# Antibody Fv variants against a Chloroflexota cupin

The antibody Fv covered a loop-rich surface of a Cupin type-2 domain-containing protein from Chloroflexota, where several arginines lay among polar, acidic and a few hydrophobic side chains. All structures and binding effects were predicted by computation, and none was measured.

Target sequence: MGVIHRLQSQEHGELRWEGVPVRAYGPENSRAKDATRQILIGNDEGAQNFHLRYFAVQPGGHTSLDQHAHDHGVYVLHGRARLRLGDEEHEVRAGDAIYIPGNEVHQFFALGDEAFGFLCVVPAKR

Starting Fv: VH: EVQLVQSGAEVKKPGESLKISCKGSGYNFEDYWVAWVRQMPGKGLEWMGMIEPFDGDDRYSPSFQGQVTISADKSITTAYLQWSSLKASDTAMYYCARVRYGTPSGLLYWGQGTLVTVSS VL: DIVMTQTPLSSPVTLGQPASISCRSSQSLLDVEKIQLLSWLQQRPGQPPRLLIYKASDRASGVPDRFSGSGAGTDFTLKISRVEAEDVGVYYCMQDLIARYTFGGGTKVEIK

Modelled complex:
Amino acid sequence: MGVIHRLQSQEHGELRWEGVPVRAYGPENSRAKDATRQILIGNDEGAQNFHLRYFAVQPGGHTSLDQHAHDHGVYVLHGRARLRLGDEEHEVRAGDAIYIPGNEVHQFFALGDEAFGFLCVVPAKR
Amino acid sequence: EVQLVQSGAEVKKPGESLKISCKGSGYNFEDYWVAWVRQMPGKGLEWMGMIEPFDGDDRYSPSFQGQVTISADKSITTAYLQWSSLKASDTAMYYCARVRYGTPSGLLYWGQGTLVTVSS
Amino acid sequence: DIVMTQTPLSSPVTLGQPASISCRSSQSLLDVEKIQLLSWLQQRPGQPPRLLIYKASDRASGVPDRFSGSGAGTDFTLKISRVEAEDVGVYYCMQDLIARYTFGGGTKVEIK
């Protein structure tokens, strides 16, 4: 059966969806700084092939430095970030689509005074 | 007190399935990744992969991708390492550890180990 | 993956004398917060690994001050100022920068 999570609000530039828990990343459980995650479509929805996740990074924050076998499809919803992608650095912003290949080192750093937010599609089994 | 308690030693034959466990207590289990580390007899440590029990986000070392399944059941605060078909080369000690980075307590908490012996 | 190379492979030491173990990484372990993300583990015979040092130089709780870590970038050292019988075991460095963890091959410390 299909599931709908309605976009309900935003708070400090961060979007919120009904029925989706917000996970805050802090120094107790991650190398991300000032970041949150919402799993919009994942295991709880019965997704078999892919997960759709929303991440938000507050100004001055960043994601963890990651490298893993699965790839990412990323779409930037709001804000700007510096992206480390392999040995290169890029500035990305709202409307950009980003493909991160498997095993590519990657990390986002929020830029400016706006929260940086993006959607991320990954395989369900990774 | 934080503890990781692993299931007991296993003696198996090639081709059999196996699922070993790592039960965490004394902390909020779903907030921390659980890693699995292999140590073959007389050899060093190898990171196999890890899982974040909060939503089942898992990562695998390239050497172990497709070779094992890592899972967690947060309702009973337990992580698992599973083989569908064991090989003799899977004979090793297997450790779980609570993963932490970015604050003072790195890999402070380890399970006691589960010895898996696979022989004909 | 970040390759971690340890030397020596074996370090026989007279009781009360110092030991020094080297670890080299294939890339810098300095993170964006300027932290050296290198850990040292001790594994005594028949025991699980134990965290000794994290952030290159910070001792874990309960670790005696005869253990010290140093280094930066790609080159790191674990020193034991006066080796005791209980220090026998294998020591591993581990990078903690990328969440695809890798270990050094290990250095066996033993009493000669």
């Amino acid at each position: 059966m299909g599931v709908i999570h309605r976009l309900q609000s935003q708070e400090h530039g961060e979007l919120r969806w009904e029925g989706v828990p917000v996970r805050a990343y802090g120094p107790e459980n991650s190398r991300a700084k000032d970041a949150t995650r919402q799993i919009l479509i994942g295991n709880d929805e019965g997704a078999q092939n892919f997960h759709l996740r929303y991440f938000a990074v507050q100004p001055g924050g960043h994601t963890s430095l990651d490298q893993h076998a699965h790839d990412h499809g990323v779409y930037v919803l709001h804000g700007r970030a510096r992206l480390r992608l392999g040995d290169e650095e890029h500035e990305v912003r709202a409307g950009d689509a980003i493909y991160i290949p498997g095993n590519e080192v990657h990390q986002f750093f929020a830029l400016g005074d706006e929260a940086f937010g993006f959607l991320c599609v990954v395989p369900a089994k990774r | 007190e934080v503890q990781l308690v692993q299931s007991g030693a296993e003696v198996k034959k090639p081709g059999e399935s196996l699922k070993i466990s790592c039960k965490g207590s004394g902390y909020n289990f779903e907030d921390y990744w659980v890693a699995w580390v292999r140590q073959m007899p007389g050899k060093g440590l190898e990171w196999m992969g890890m899982i974040e029990p909060f939503d089942g986000d898992d990562r695998y070392s390239p050497s172990f991708q497709g070779q094992v399944t890592i899972s967690a059941d947060k309702s009973i605060t337990t992580a698992y390492l599973q083989w569908s078909s064991l090989k003799a080369s899977d004979t090793a000690m297997y450790y779980c550890a609570r993963v932490r980075y970015g604050t003072p307590s790195g890999l402070l908490y380890w399970g006691q180990g589960t010895l898996v012996t696979v022989s004909s | 993956d970040i390759v971690m190379t340890q030397t020596p492979l074996s370090s026989p030491v007279t009781l009360g004398q110092p030991a020094s173990i080297s670890c080299r990484s294939s890339q810098s372990l300095l993170d964006v917060e300027k932290i050296q993300l290198l850990s040292w583990l001790q594994q005594r015979p028949g025991q699980p690994p134990r965290l000794l040092i994290y952030k290159a130089s910070d001792r874990a709780s309960g670790v005696p001050d005869r253990f010290s870590g140093s280094g930066a970038g790609t080159d790191f050292t674990l020193k034991i100022s006066r080796v005791e019988a209980e220090d026998v075991g294998v020591y591993y460095c581990m990078q903690d920068l990328i969440a695809r963890y890798t270990f050094g091959g290990g250095t066996k410390v033993e009493i000669k």

Residues were numbered sequentially along each chain. Each mutant was compared with the template, the best design up to that point.

## 1. Heavy-chain Y101H

Tyr101 in CDR-H3 rested against target Ser30 and Arg31. Y101H left the predicted interaction essentially alone and was not kept. Histidine only grazed these residues and target Ser64 to Asp66, suggesting that tyrosine's packing contributed little in this setting.

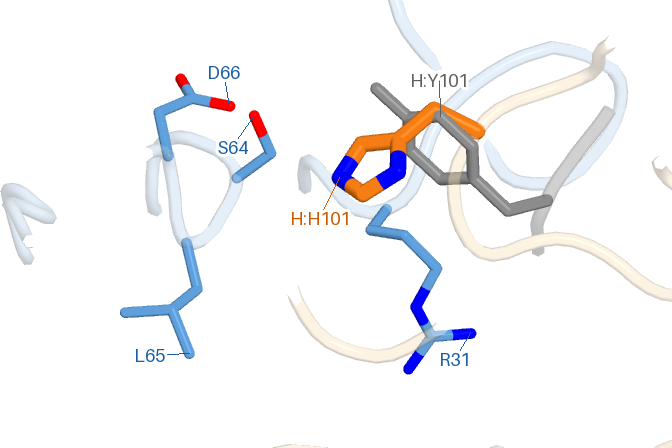
Heavy-chain Y101H near target Arg31, Ser64, Leu65 and Asp66, with the old side chain overlaid in gray, the new one orange and target residues blue. These views use one predicted model apiece and draw its polar contacts as dashes; some don't hold up in repeat predictions, and the text doesn't count them.

## 2. Heavy-chain D55K/light-chain D96S

Heavy-chain Asp55 in CDR-H2 formed a salt bridge with target Arg37, touched Ile39 and made a backbone hydrogen bond to Asn43. Light-chain Asp96 in CDR-L3 paired with target Arg31. Predicted binding fell sharply, and no reliable pose emerged. Lysine may have repelled Arg37, but the two mutations' effects were not separated.

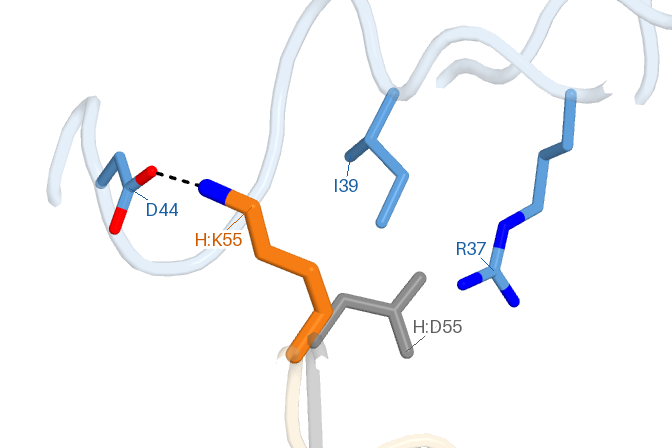
Heavy-chain D55K with target Arg37, Ile39 and Asp44.

## 3. Heavy-chain D55Y/light-chain V32G

This mutant replaced heavy-chain Asp55, a partner of target Arg37, and CDR-L1 Val32, which lay against target His62 and Phe109. The pair greatly destabilized the modelled complex, leaving its geometry uncertain. Tyrosine's bulk, the loss of valine's hydrophobic contact, or both could have been responsible.

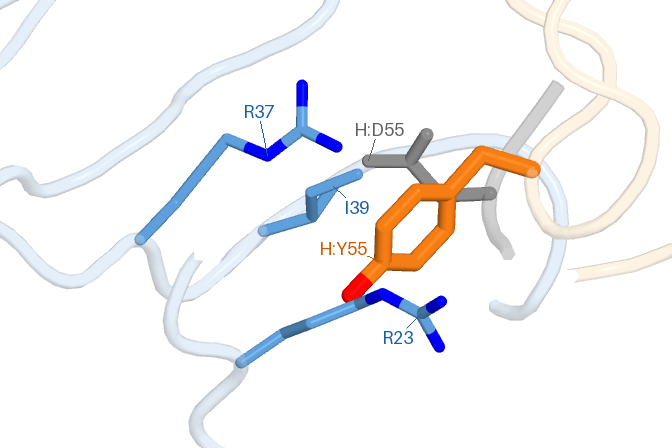
Heavy-chain D55Y with target Arg23, Arg37 and Ile39.

## 4. Heavy-chain D31K/D57T

Asp31 in CDR-H1 made a backbone hydrogen bond to target Arg23, while Asp57 in CDR-H2 formed salt bridges with target Arg37, Arg53 and Arg126. The mutations weakened the predicted interaction. New contacts could not be assigned reliably, but removing two acids and adding a lysine probably suited this basic patch poorly.

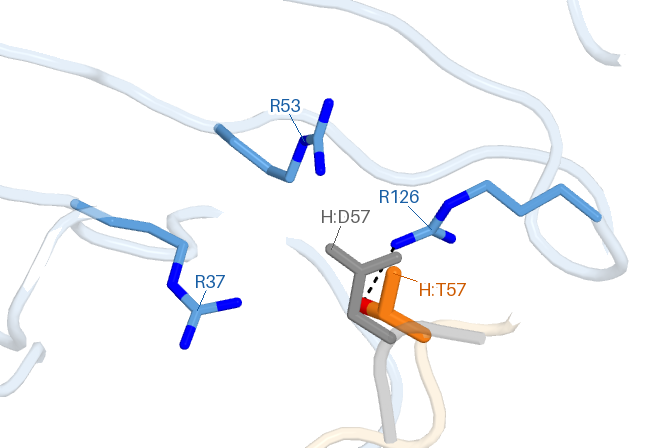
Heavy-chain D57T with target Arg37, Arg53 and Arg126.

## 5. Heavy-chain D55T/light-chain L97I

Heavy-chain Asp55 paired with target Arg37, and Leu97 in CDR-L3 touched target Leu65. Computed binding stayed about level, so the template stood. Threonine kept the target Ile39 and Asn43 contacts without the salt bridge, while isoleucine only brushed Leu65 and Arg31. That bridge appeared dispensable.

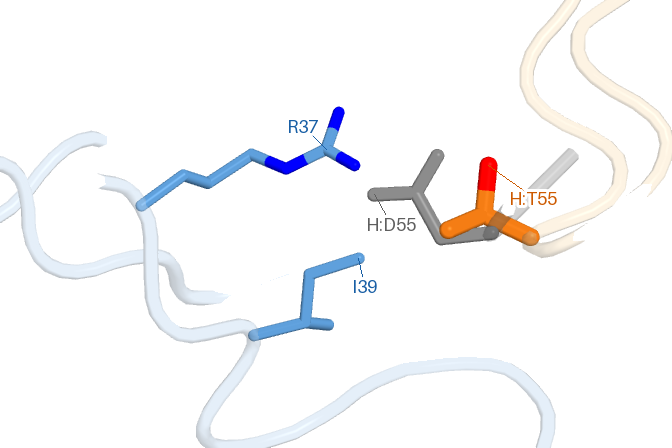
Heavy-chain D55T with target Arg37 and Ile39.

## 6. Heavy-chain D55Q/light-chain R100Y

Heavy-chain Asp55, facing target Arg37, was replaced together with CDR-L3 Arg100, which contacted target Gln67 and His68 and hydrogen-bonded to Asn103. The modelled complex was about as stable as before, and neither mutation was kept. Glutamine hydrogen-bonded to target Arg37 and Asp44, perhaps offsetting the lost charge pair. Tyrosine retained only the Gln67 contact.

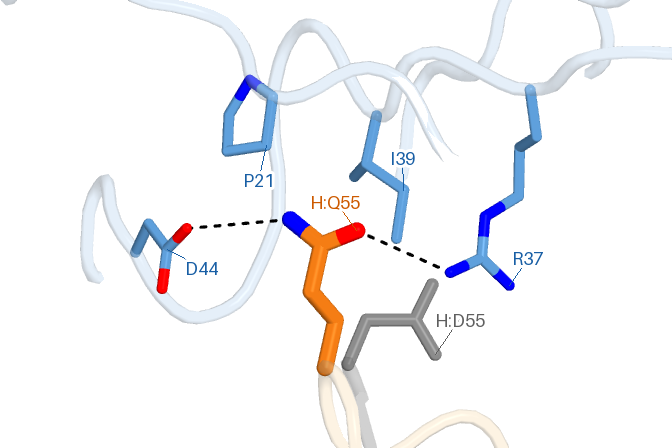
Heavy-chain D55Q with target Pro21, Arg37, Ile39 and Asp44.

## 7. Heavy-chain F54Y/Y101S

Phe54 in CDR-H2 lay against target Arg23, and Tyr101 in CDR-H3 against target Ser30 and Arg31. The pair strengthened the predicted interaction, and this mutant became the template. Tyr54 reached target Ile39 as well as Arg23, whereas Ser101 merely skimmed target Pro27 to Ser30. The wider aromatic contact may have helped, although neither mutation was tested alone.

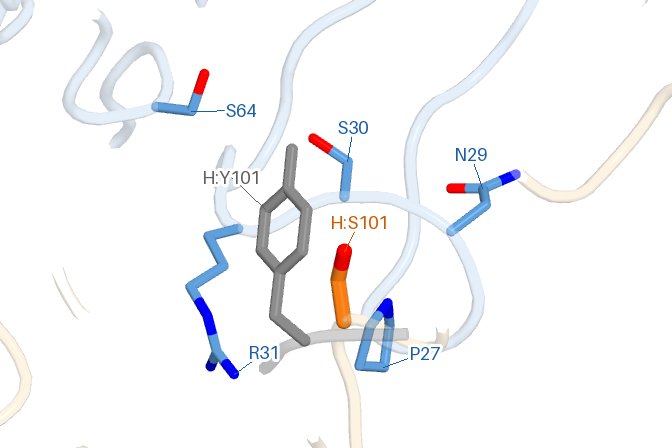
Heavy-chain Y101S with target Pro27, Asn29, Ser30 and Arg31.

## 8. Heavy-chain S101N/light-chain V32T

Heavy-chain Ser101 lightly touched target Pro27 to Ser30, and light-chain Val32 packed against target His62 and Phe109. Predicted binding went down. Asparagine made only marginal contacts, and threonine kept Phe109 but lost His62. A hydroxyl may have been unwelcome in valine's place, though asparagine could also have contributed.

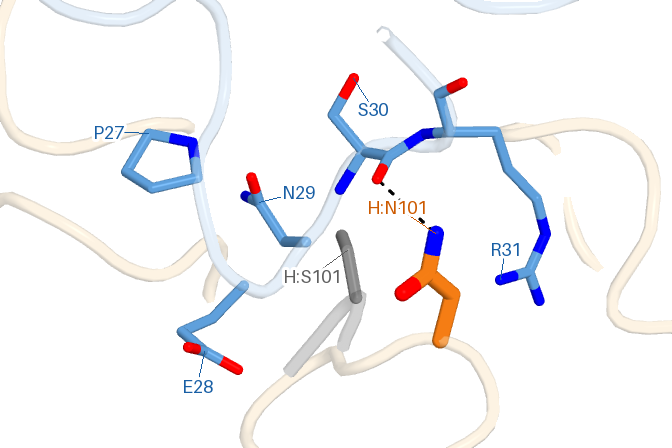
Heavy-chain S101N with target Pro27 to Arg31.

## 9. Heavy-chain R59Y

In the template, Arg59 of CDR-H2 leaned on target His68. R59Y destabilized the modelled complex. Tyrosine hydrogen-bonded to target Asp66 and His68, but the Fv shifted, and heavy-chain Asp58 and Tyr60 lost contact with target Arg126. The rearrangement possibly cost more than the new bonds supplied.

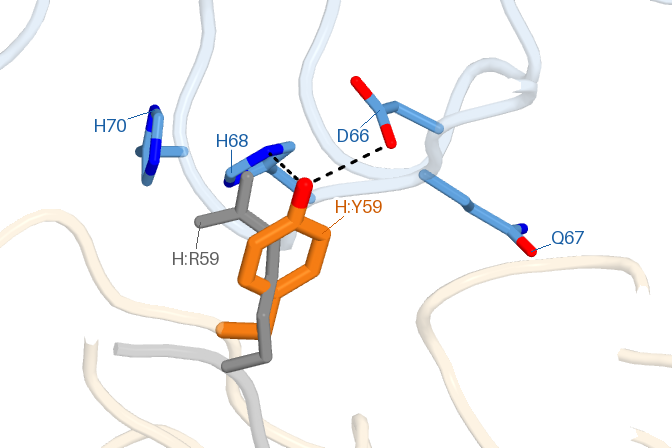
Heavy-chain R59Y with target Asp66, Gln67, His68 and His70.

## 10. Light-chain D96T

Light-chain Asp96 held target Arg31 through a salt bridge and a backbone hydrogen bond. D96T had little effect on the predicted interaction and was not adopted. Threonine made no persistent target contact, which implied that this charge pair was not essential.

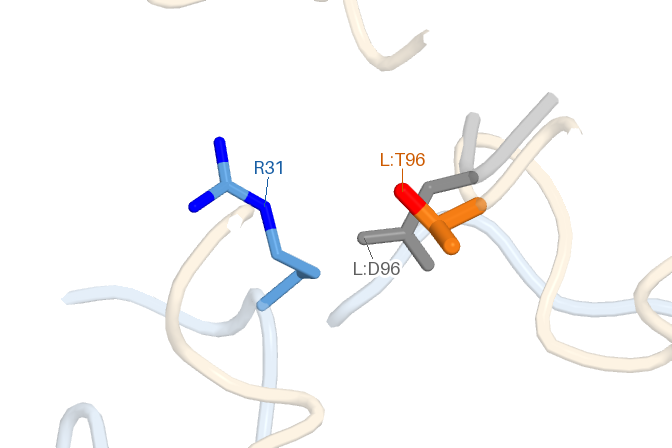
Light-chain D96T with target Arg31.

## 11. Heavy-chain Y32R/S105G

Tyr32 in CDR-H1 and Ser105 in CDR-H3 grazed target Glu28 and Arg31, respectively. Computed binding stayed roughly put, as did the template. Arginine formed a salt bridge and a hydrogen bond with Glu28, while glycine made no lasting contact. Losses elsewhere, including the bridge from heavy-chain Asp57 to target Arg53, may have cancelled the gain.

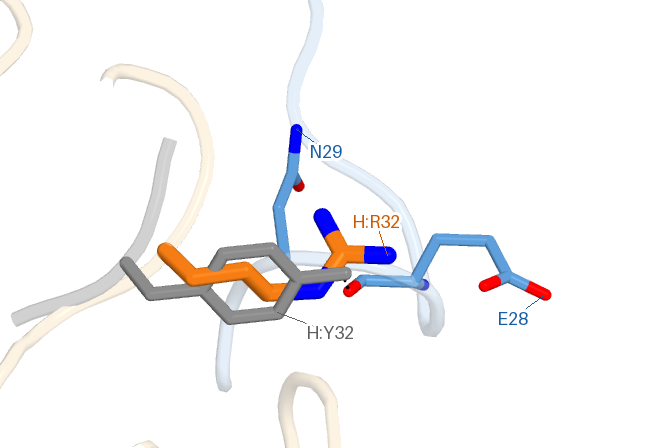
Heavy-chain Y32R with target Glu28 and Asn29.

## 12. Light-chain L97F

Light-chain Leu97 made a hydrophobic contact with target Leu65. L97F made the predicted complex less stable. Phenylalanine still met Leu65, but light-chain Arg100 lost its bond to target Asn103, and heavy-chain Asp58 its contact with target Arg126. The larger ring may have disturbed the fit.

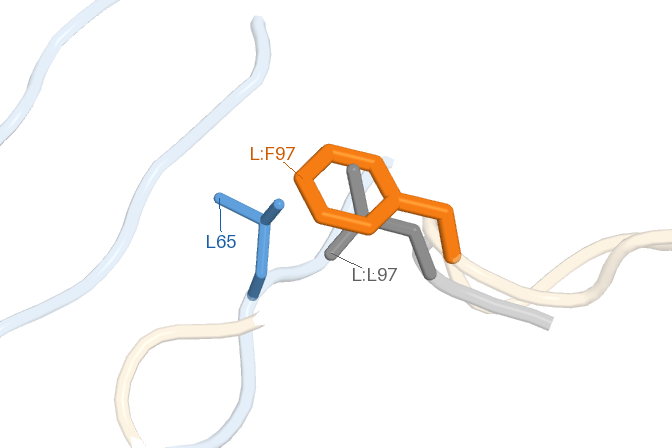
Light-chain L97F with target Leu65.

## 13. Light-chain R100P

Light-chain Arg100 touched target Gln67 and hydrogen-bonded to Asn103. R100P strengthened the modelled interaction and was carried forward. Proline scarcely reached Gln67, but the Fv moved: heavy-chain Asp57 paired with target Lys125, heavy-chain Gly102 bonded to the backbone of target Glu28, and light-chain Ile98 met target Asp66. Although other bonds were lost, this repositioning, perhaps promoted by a stiffer loop, plausibly explained the benefit.

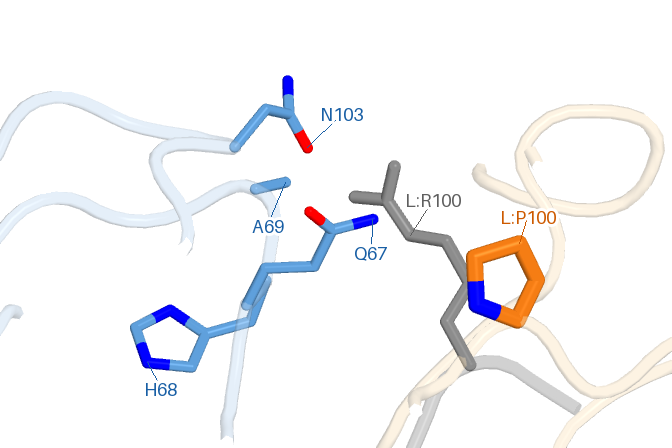
Light-chain R100P with target Gln67, His68, Ala69 and Asn103.

## 14. Heavy-chain R100D/S101Y

In CDR-H3, Arg100 now had no stable target contact, and Ser101 only brushed target Pro27 and Glu28. Predicted binding rose sharply, making this mutant the template. Asp100 lightly touched target Pro27 and Arg31. Tyr101 formed a backbone-to-backbone hydrogen bond with Pro27 and packed along Pro27, Asn29, Ser30 and Arg31, while heavy-chain Tyr32 and Trp33 engaged target Glu28 and Asn29. Closer packing and reduced repulsion near Arg31 may both have contributed.

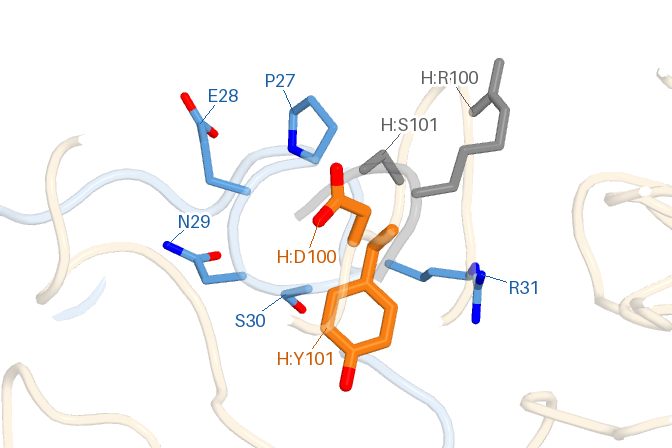
Heavy-chain R100D/S101Y with target Pro27 to Arg31.

## 15. Heavy-chain D55Q

Heavy-chain Asp55 still paired with target Arg37 and touched Ile39. D55Q left the complex's computed stability about unchanged and was not retained. Glutamine kept Ile39 and exchanged the salt bridge for hydrogen bonds to target Asn43, apparently an even trade.

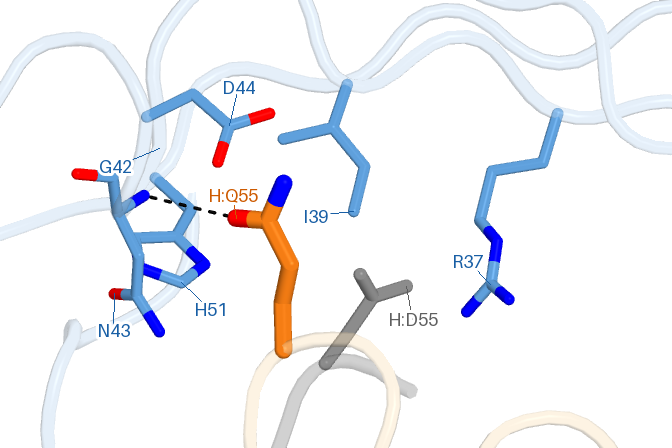
Heavy-chain D55Q with target Arg37, Ile39, Asn43 and Asp44.

## Final design and target preferences

Mutant 14 was the best design, with predicted binding far better than that of the starting Fv. It carried heavy-chain F54Y/R100D and light-chain R100P, heavy-chain position 101 having returned to tyrosine.

Final Fv: VH: EVQLVQSGAEVKKPGESLKISCKGSGYNFEDYWVAWVRQMPGKGLEWMGMIEPYDGDDRYSPSFQGQVTISADKSITTAYLQWSSLKASDTAMYYCARVDYGTPSGLLYWGQGTLVTVSS VL: DIVMTQTPLSSPVTLGQPASISCRSSQSLLDVEKIQLLSWLQQRPGQPPRLLIYKASDRASGVPDRFSGSGAGTDFTLKISRVEAEDVGVYYCMQDLIAPYTFGGGTKVEIK

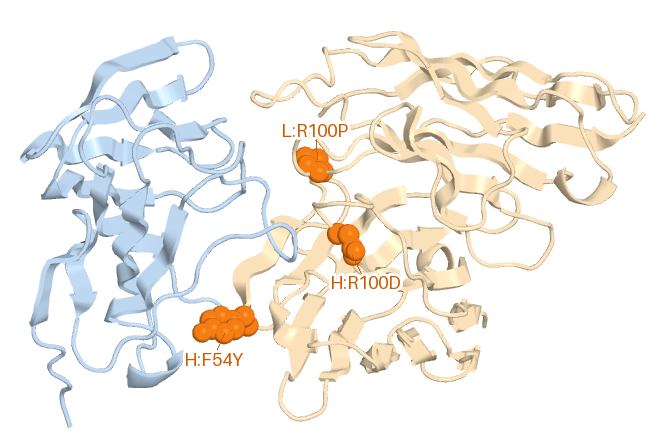
The final complex, with the target pale blue, the Fv pale orange and side chains differing from the start as orange spheres.

The predictions favored an acidic heavy-chain face, with Asp31, Glu52 and Asp55 opposite target Arg23 and Arg37, and aromatic Tyr54 against Arg23. Along the target's Pro27 to Arg31 loop, they favored heavy-chain Asp100 and Tyr101 together, supported by Tyr32 and Trp33. Heavy-chain Arg59 suited target Asp66 and His68. In the light chain, they favored proline at position 100 and aliphatic side chains, with Val32 against target His62 and Phe109, and Leu97 and Ile98 around target Leu65.

Some salt bridges appeared expendable, since heavy-chain position 55 tolerated glutamine or threonine and light-chain position 96 tolerated threonine. The predictions disfavored tyrosine at heavy-chain 59 and phenylalanine at light-chain 97. On the less certain evidence of paired mutations, they also argued against lysine at heavy-chain 31 or 55, tyrosine at 55, threonine at 57, and glycine or threonine in place of light-chain Val32.